The surface considered here, on the bacterial ribosomal silencing factor RsfS, poses a problem of mixed chemistry. Aromatic and aliphatic side chains on its strands and helices lie among acidic groups, so a binder has to cover greasy patches without stranding a charge away from water. Our binder is a nanobody, which reaches the site with three loops, CDR1, CDR2 and CDR3. All structures and outcomes here are computed, not measured.

The target sequence is MEGAILARRIVDLLADRQAEDILLLDIGKVTLFADYFVIASAETTRQMRALCDALDSELAKDGITPYGREGEPDSGWILLDLGDVIVHIFAPDERNFYDLEGLYRAATPVVRIQ

The starting nanobody is QVQLQESGGGLVQPGGSLRLSCAASGRLFGLYAMGWFRQAPGKGREFVASINPSGSRIDYTDSVKGRFTISRDNAKNTMYLQMNNLKPEDTATYYCARLRGGRREFREEDVDHWGQGTQVTVSS

A model of the two together, with the target as the first chain:
Amino acid sequence: MEGAILARRIVDLLADRQAEDILLLDIGKVTLFADYFVIASAETTRQMRALCDALDSELAKDGITPYGREGEPDSGWILLDLGDVIVHIFAPDERNFYDLEGLYRAATPVVRIQ
Amino acid sequence: QVQLQESGGGLVQPGGSLRLSCAASGRLFGLYAMGWFRQAPGKGREFVASINPSGSRIDYTDSVKGRFTISRDNAKNTMYLQMNNLKPEDTATYYCARLRGGRREFREEDVDHWGQGTQVTVSS
């Protein structure tokens, strides 16, 4: 399924919660470990924490248990490994430093919400 | 579950060269910033070099600029440190490190996984 559906739902959730510069990338043709990245920015630690809490709540409703979760809101980068979908929430400086969009520029952008 | 293993250390004369490698386990290697630290006898670990996931952002400590080159091959889950024009003060145990955060100058507290270390000795 369900990766494309899950990724879209995560994009919608992040947009509803005012995350910035949301990008859904189809990376399945450029990597072997996932099908989609969802990348978004949060301007503050408080906003990042709120986005993480909203994601946790939405995933719980669907009975989805993440494969892993790394980072804390004050570290500027949260990685949520859902298997086929990997969610990245960055503070702006960290997003520029990690430059995952540049690393995977051969991937197909599916959605961009600024 | 992440394991980091350094190799390539050894004894070398001043002015010589060595290439260190760091083999990483884990499927997400390409998403992380990586770095090299070193520890001389009786001293703390000090930052040497860092590289972001794409290799577009690289930083070095001042004493190695122009002599050391950090690089990575994400397809091989491997990071490298090419060390040229080695000096006796470069003698240390060199550690591979997986990094968190987006600092330009990383510190020990920014490392979430360390390698076991490889010895580099520069002596005549």
């Amino acid at each position: 399924m369900e990766g494309a559906i899950l990724a879209r739902r995560i994009v919608d959730l992040l947009a509803d919660r005012q995350a910035e510069d949301i990008l859904l990338l189809d990376i399945g043709k450029v990597t072997l470990f996932a099908d989609y990245f969802v990348i978004a920015s949060a301007e503050t630690t408080r906003q990042m924490r709120a986005l993480c809490d909203a994601l946790d709540s939405e995933l719980a409703k669907d009975g989805i248990t993440p494969y892993g979760r790394e980072g804390e809101p004050d570290s500027g980068w949260i990685l949520l490994d859902l298997g086929d979908v990997i969610v990245h929430i960055f503070a702006p400086d960290e997003r520029n430093f990690y430059d995952l969009e540049g690393l995977y520029r051969a991937a197909t952008p599916v959605v961009r919400i600024q | 579950q992440v394991q980091l293993q350094e190799s390539g250390g050894g004894l070398v004369q001043p002015g010589g060269s060595l290439r260190l490698s760091c083999a990483a386990s884990g499927r997400l290697f390409g998403l992380y910033a990586m770095g090299w630290f070193r520890q001389a006898p009786g001293k703390g670990r000090e930052f040497v070099a860092s590289i972001n996931p794409s290799g577009s952002r690289i930083d070095y400590t001042d004493s190695v600029k122009g002599r050391f080159t950090i690089s990575r091959d994400n397809a091989k889950n491997t990071m490298y440190l090419q060390m040229n024009n080695l000096k006796p003060e470069d003698t240390a145990t060199y550690y591979c490190a997986r990094l968190r955060g987006g600092r330009r100058e990383f510190r020990e507290e920014d490392v979430d996984h360390w390698g076991q270390g490889t010895q580099v000795t520069v002596s005549s």

Numbering is sequential along each chain and follows no antibody scheme. Substitutions are always in the binder, and each design is built on, and compared with, the running best.

The first design makes G30A and Y32F in CDR1. Gly30 only grazes target Leu103, while Tyr32 hydrogen-bonds to target Glu70 and rests against Trp77. With this pair, the binder appears in the prediction to bind more tightly, and it becomes the running best. Phe32 lies against both Glu70 and Trp77, and Ala30 brushes target Leu103 and Tyr104. The hydroxyl's hydrogen bond seems dispensable, although neither substitution can be credited alone.

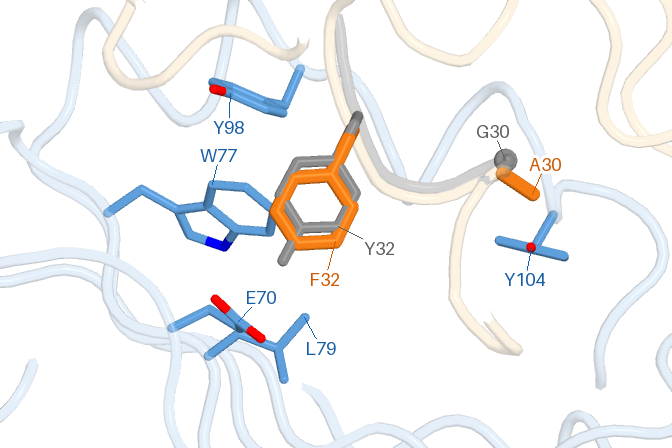
Y32F and G30A, old side chains gray and new ones orange, with target Glu70, Trp77 and Tyr104 in blue. Each close-up shows one of several predicted models, with close polar atoms joined by dashes; the discussion ignores those that don't recur across predictions.

Next come F32W and N52D. Phe32 has the contacts just described, and Asn52, in CDR2, touches target Phe97 and hydrogen-bonds to its backbone. The pair is worth a look, because it is predicted to impair binding severely. Trp32 keeps only Trp77, Asp52 has no lasting contact, and binder Arg27 loses its hydrogen bond to target Gly83. Either added bulk or added charge could be responsible.

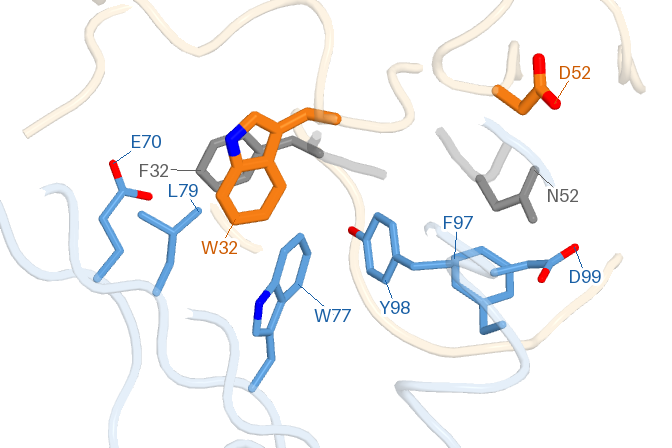
F32W and N52D near target Glu70, Trp77 and Phe97.

Another design combines R27T, A30S, G101D and F106Y. Arg27, in CDR1, forms a salt bridge with target Asp81, lies against Phe33 and hydrogen-bonds to the backbones of Phe33 and Gly83. Ala30 is peripheral. In CDR3, the Gly101 backbone bonds to target Tyr98, and Phe106 touches target Phe97. Per the model, the combination probably impairs recognition greatly. No reliable pose emerges, so there are no new contacts to read. Losing Arg27's network is one plausible cause among several.

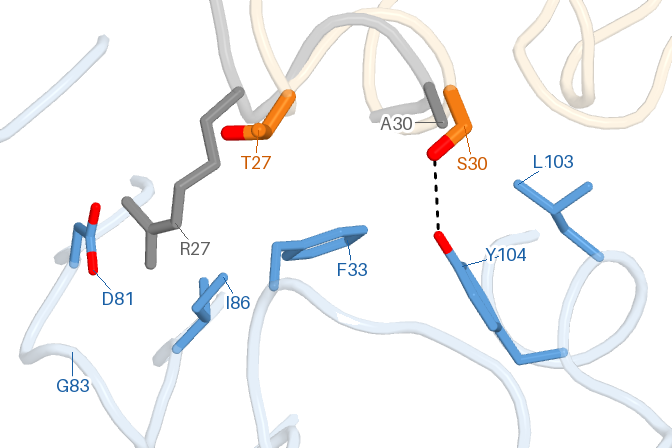
R27T and A30S near target Phe33, Asp81, Gly83 and Tyr104.

F32W and A33W enlarge neighboring CDR1 residues, Phe32 beside target Glu70 and Trp77, and Ala33 against target Phe97 and Tyr98. The computed result is much weaker binding. Trp33 still meets both aromatic rings, but Trp32 finds no stable partner and binder Asn52 loses hold of Phe97. Two indoles probably need more room than this part of the interface offers.

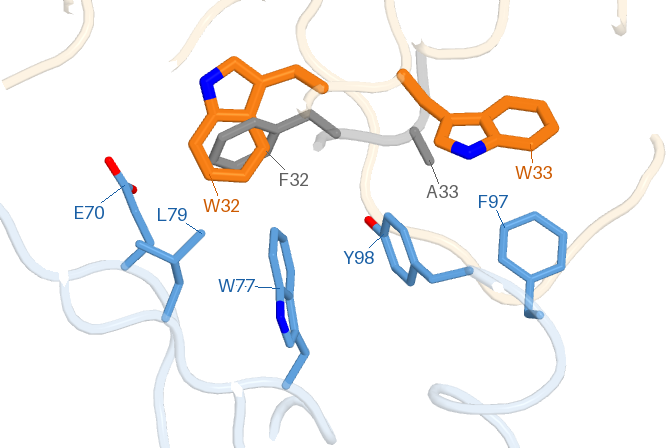
A33W and F32W near target Trp77, Phe97 and Tyr98.

N52D by itself changes the amide that bonds to the backbone of target Phe97. With it, the modelled binder appears to bind far less tightly. Asp52 makes no steady contact, and binder Pro53 and Ser54 slip off target Leu100 and Leu103. Aspartate has nearly the shape of asparagine but cannot donate a hydrogen bond, and it brings a charge near target Asp99, either of which could explain the loss. This substitution alone could also account for the earlier result with F32W and N52D.

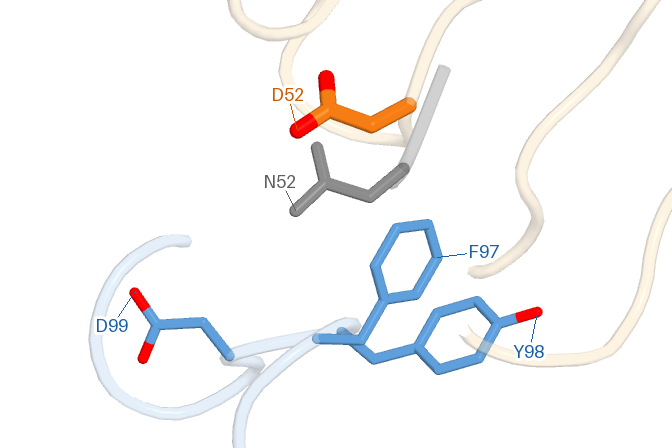
N52D beside target Phe97, Tyr98 and Asp99.

Also in CDR2, S54R and R57F replace a serine touching target Leu103 and an arginine lying against target Phe97. The pair deserves attention because it is expected to impair binding. Arg54 gains a salt bridge with target Asp99 but also approaches target Arg105, while Phe57 contacts target Asn96 and Phe97. Repulsion between the arginines may offset the bridge, a reason to inspect all the neighbors of any new charge.

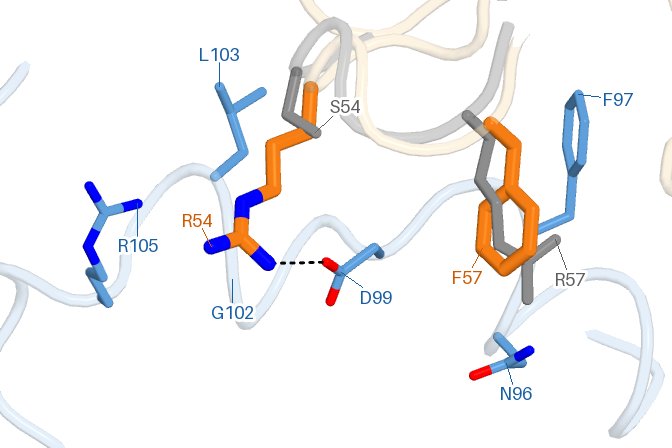
S54R and R57F near target Phe97, Asp99, Leu103 and Arg105.

A30S, F32Y, L99I and E105R span CDR1 and CDR3. Phe32 sits against target Glu70 and Trp77, Ala30 and Leu99 touch the target only lightly, and Glu105 has no regular partner. According to the model, recognition probably suffers. Ser30 hydrogen-bonds to target Tyr104, but Tyr32 touches only Trp77, without recovering its original bond to Glu70. Ile99 and Arg105 add little contact. An unpaired hydroxyl at 32 may be costly, though it is not tested alone.

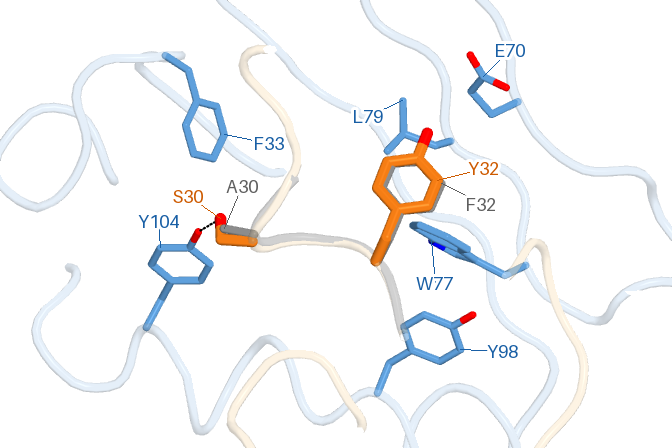
F32Y and A30S near target Glu70, Trp77 and Tyr104.

Now consider L31I, R57V, R98H and G102K. Leu31 nestles among target Phe33, Phe37, Leu79, Leu100 and Tyr104. Arg57 touches target Phe97, Arg98 in CDR3 forms a salt bridge with target Glu70, and Gly102 skims target Glu94 and Phe97. The calculation gives weaker binding. Ile31 trades Phe33 and Leu79 for target Trp77, Val57 keeps Phe97, and His98 disengages. Binder Arg100 takes over the bridge to Glu70 and Lys102 forms one with target Asp93, but these apparently do not repay the losses.

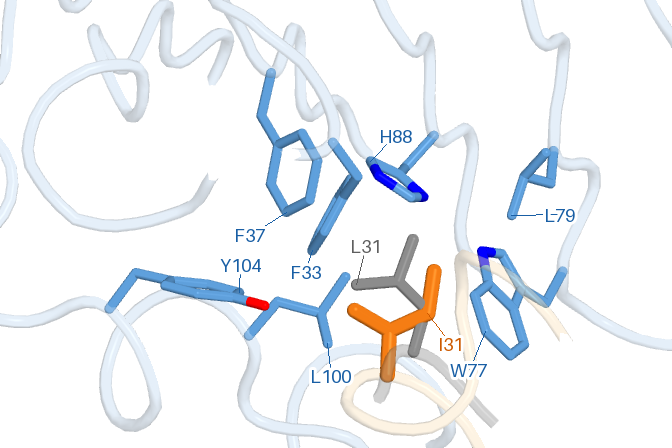
L31I among target Phe33, Phe37, Trp77 and Leu100.

R27V and R98Y replace the arginines that pair with target Asp81 and Glu70, respectively. With both substitutions, the binder is predicted to bind far less tightly. The model cannot place it with confidence. Neither valine nor tyrosine can form a salt bridge, so lost charge pairing is a reasonable guess, though the blame cannot be divided.

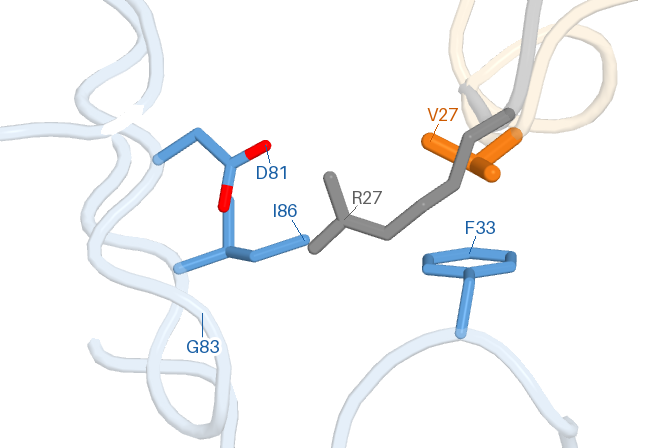
R27V near target Phe33, Asp81 and Gly83.

A30S and F106Y each add a hydroxyl, one where Ala30 brushes target Leu103 and Tyr104, the other where Phe106 meets target Phe97. This pairing is instructive because it impairs predicted binding. Ser30 again bonds to Tyr104, while Tyr106 makes only glancing contact with Phe97. The loosened aromatic contact may cost more than the hydrogen bond earns.

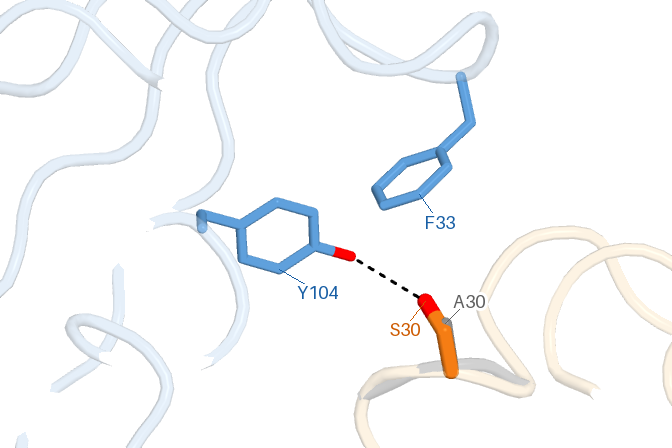
A30S beside target Phe33 and Tyr104.

A30S then appears with G101N, which puts a side chain on the glycine whose backbone bonds to target Tyr98. Per the model, recognition is probably about unchanged, and the running best stays. Ser30 bonds to target Tyr104, and Asn101 reaches target Gly71, Trp77 and the Glu70 backbone. Binder Gly102 inherits the bond to Tyr98, and binder Ser54 and Ser56 bond to target Asp99, but Phe106 leaves target Phe97. Gains and losses seem to cancel, and Ser30 looks tolerable in this company.

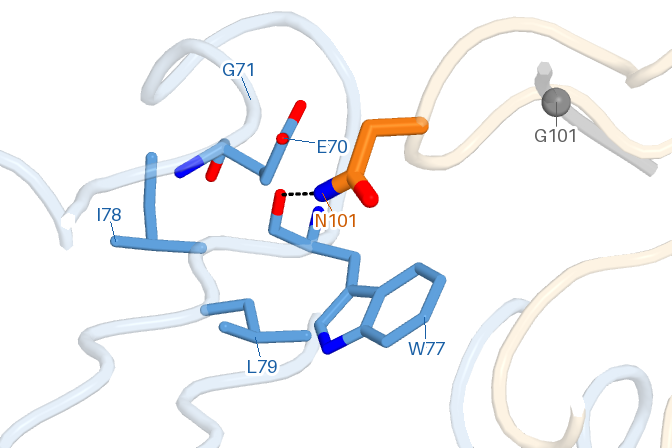
G101N near target Glu70, Gly71 and Trp77, with the old binder laid onto the new pose.

R27I, N52I, L99Y and G102E involve all three loops. Arg27 holds target Phe33, Asp81 and Gly83, Asn52 holds target Phe97, and Leu99 and Gly102 make only faint contact. Computed binding is much weaker, and no dependable pose is found. Isoleucine cannot reproduce the side-chain hydrogen bonds at 27 or 52, which may be explanation enough.

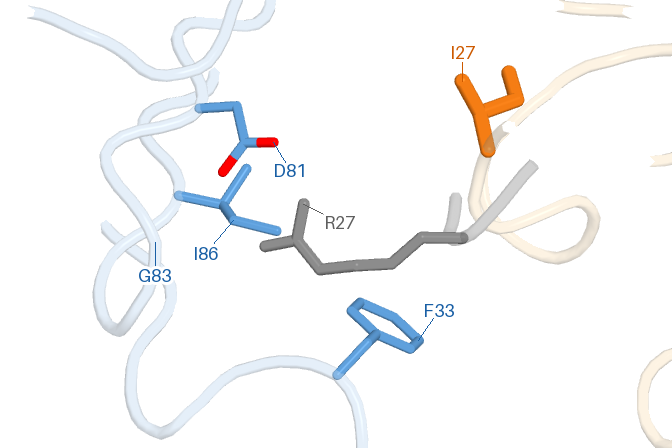
R27I near target Phe33, Asp81 and Gly83, with the variant laid onto the earlier design's pose.

N52I and R98N alter the residue bonded to the target Phe97 backbone and the one paired with target Glu70. With these, the binder appears in the model to bind much less tightly. Its placement is too uncertain to show contacts. Because Arg27 is still present, that arginine seems unable to compensate when these polar links go together.

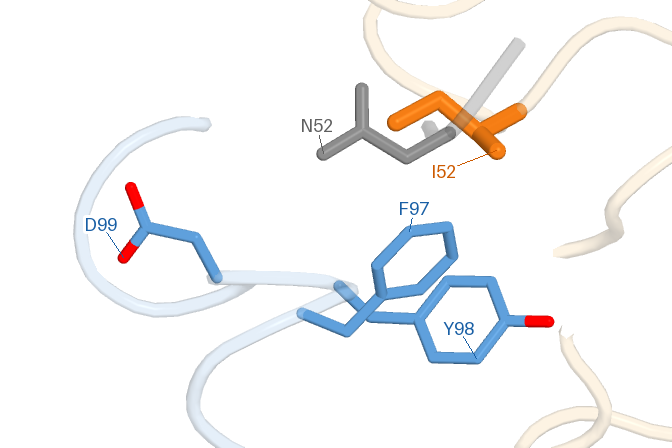
N52I beside target Phe97, Tyr98 and Asp99.

S54T and F106W enlarge Ser54, next to target Leu103, and Phe106, next to target Phe97. They merit a look because predicted binding hardly moves, so they are not kept. Thr54 touches target Asp99 as well as Leu103, and Trp106 stays against Phe97. Both positions seem to have room for a larger residue of similar character, without obvious profit.

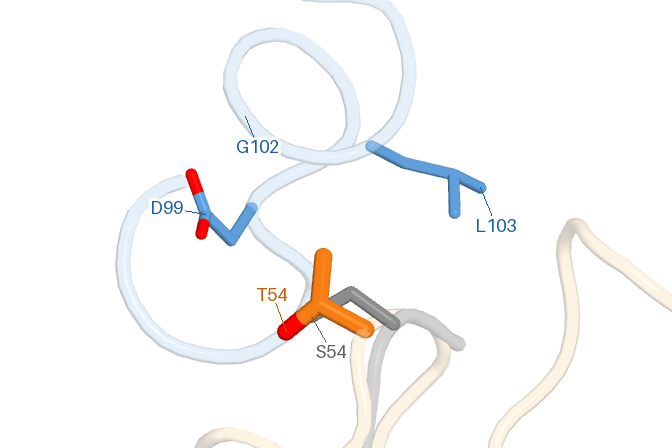
S54T near target Asp99, Gly102 and Leu103.

R27Y alone exchanges the arginine that engages target Phe33, Asp81 and Gly83. The model suggests that this probably impairs recognition. Tyr27 makes no persistent contact, and binder Leu28 loses target Leu79. A long, positively charged hydrogen-bond donor likely suits an acid and exposed backbone in a way that a phenol cannot. This single substitution supports the suspicion raised by the earlier combinations.

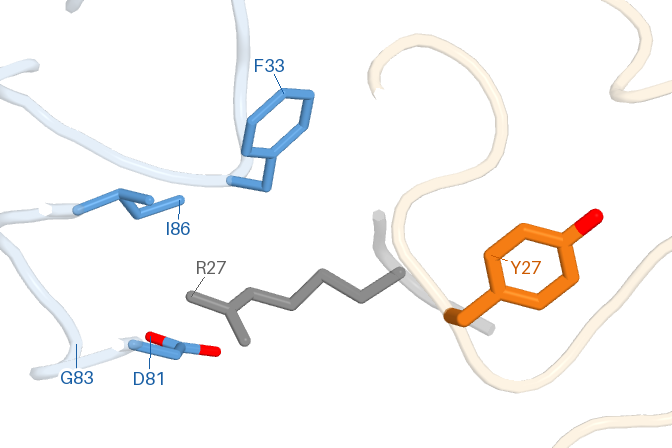
R27Y near target Phe33, Asp81 and Gly83.

The next design carries L28I, A30L, P53M and G102S. Leu28 rests on target Phe33 and Leu79, Pro53 rests on target Tyr98 and Leu100, and Ala30 and Gly102 just reach the surface. The computation returns far weaker binding, with no trustworthy pose. Contacts therefore cannot explain the result, although reshaping fitted side chains and removing a proline's rigidity could both disturb the loops.

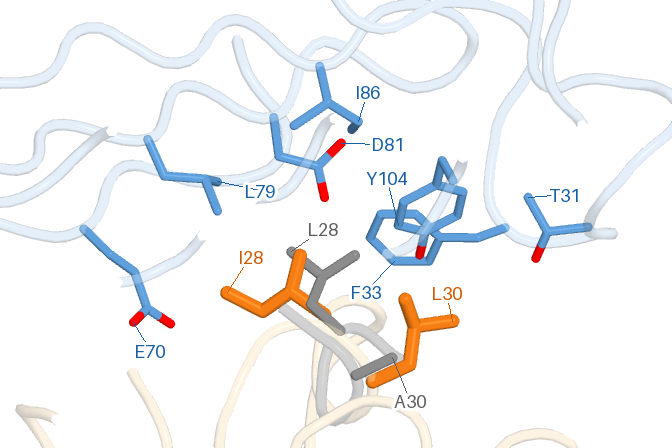
L28I and A30L near target Phe33, Leu79 and Tyr104.

R100H changes a CDR3 arginine that, in the running best, only grazes target Tyr98. With it, the binder is predicted to bind more tightly, and this design becomes the running best. His100 fits against target Glu70, Gly71 and Trp77, and hydrogen-bonds to target Ser75 and the Trp77 backbone. Binder Phe32 also reaches target Leu79. The gain plausibly comes from engaging a patch that the arginine leaves unused in that background.

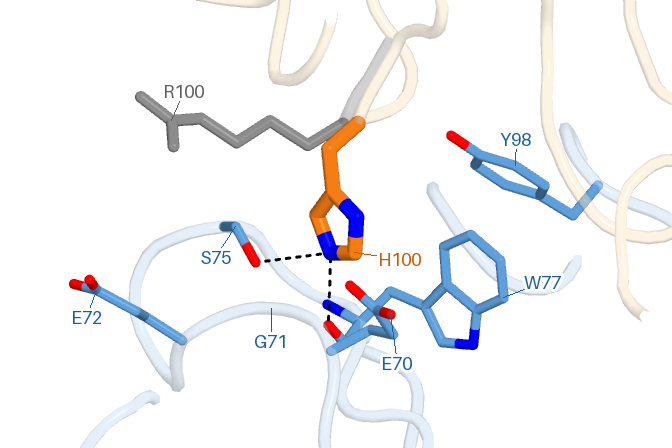
R100H among target Glu70, Gly71, Ser75 and Trp77.

On this base come L31V, G55A, H100R and G102A. Leu31 touches target Phe33, Phe37, Leu100 and Tyr104, and His100 has the contacts just described. Gly55, in CDR2, has no steady partner, and Gly102 skims target Glu94, Phe97 and Tyr98. The set is worth a look, because it improves predicted binding, and it is carried forward. Val31 settles against target Phe37, Trp77, His88 and Leu100, and Ala102 against Glu94 and Phe97. The restored Arg100 now touches Trp77 and bonds to its backbone, so histidine is not the only way to reach it. Ala55 remains out of contact, while binder Ser54 and Ser56 bond to target Asp99. A closer fit and stiffer loops may both contribute, but no substitution is isolated.

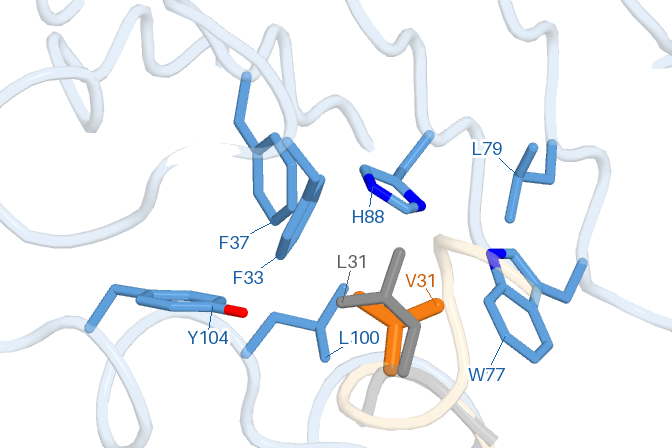
L31V among target Phe37, Trp77, His88 and Leu100.

N52Q adds a methylene to the side chain that bonds to the target Phe97 backbone. Per the model, it probably impairs recognition severely. Gln52 still touches Phe97 but loses the hydrogen bond, and binder Val31 and Pro53 lose target His88 and Leu100, respectively. Taken with N52D, this suggests that the position needs both an amide and exactly the reach of asparagine.

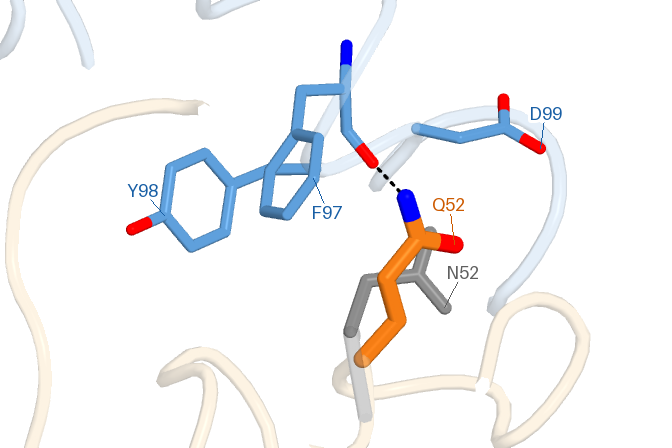
N52Q beside target Phe97, Tyr98 and Asp99.

The best design overall is the one that introduces L31V, G55A, H100R and G102A. It differs from the start by G30A, L31V, Y32F, G55A and G102A, and is predicted to bind far better, with a confidently modelled interface.

Its sequence is QVQLQESGGGLVQPGGSLRLSCAASGRLFAVFAMGWFRQAPGKGREFVASINPSASRIDYTDSVKGRFTISRDNAKNTMYLQMNNLKPEDTATYYCARLRGARREFREEDVDHWGQGTQVTVSS

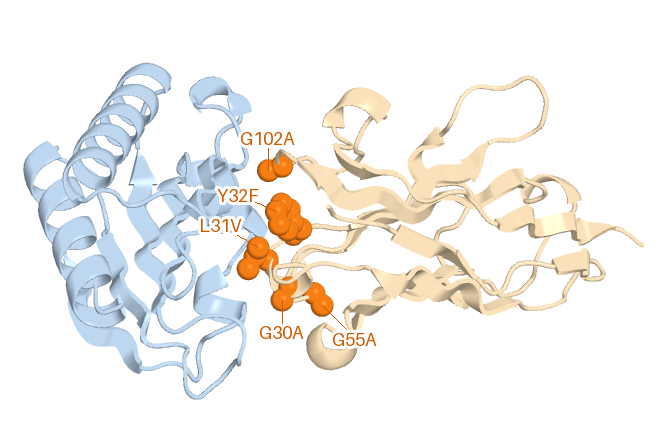
The final complex, with the target pale blue, the binder pale orange and side chains that differ from the start as orange spheres.

For this target, the predictions favor a hydrophobic center bordered by well-placed polar groups. The clearest preferences are binder Asn52, bonded to the target Phe97 backbone, and binder Arg27, engaging target Asp81, Phe33 and Gly83. Binder Arg98, paired with target Glu70, also seems worth keeping, though it is never changed alone. Position 100 appears best served by a hydrogen-bond donor that reaches the target Trp77 backbone, whether histidine or a suitably placed arginine.

Between these, the favored binder uses Leu28, Val31 and Phe32 to cover the target's strand surface around Phe37, Trp77 and Leu79. Its Ala33, Pro53, Ala102 and an aromatic ring at 106 meet the helical patch around target Phe97 and Tyr98, while serines at 54 and 56 pair with target Asp99. The predictions argue against changing the length or charge of Asn52 or giving up Arg27. More tentatively, they disfavor tryptophan at 32 and 33, tyrosine at 106, and new salt bridges that bring like charges together.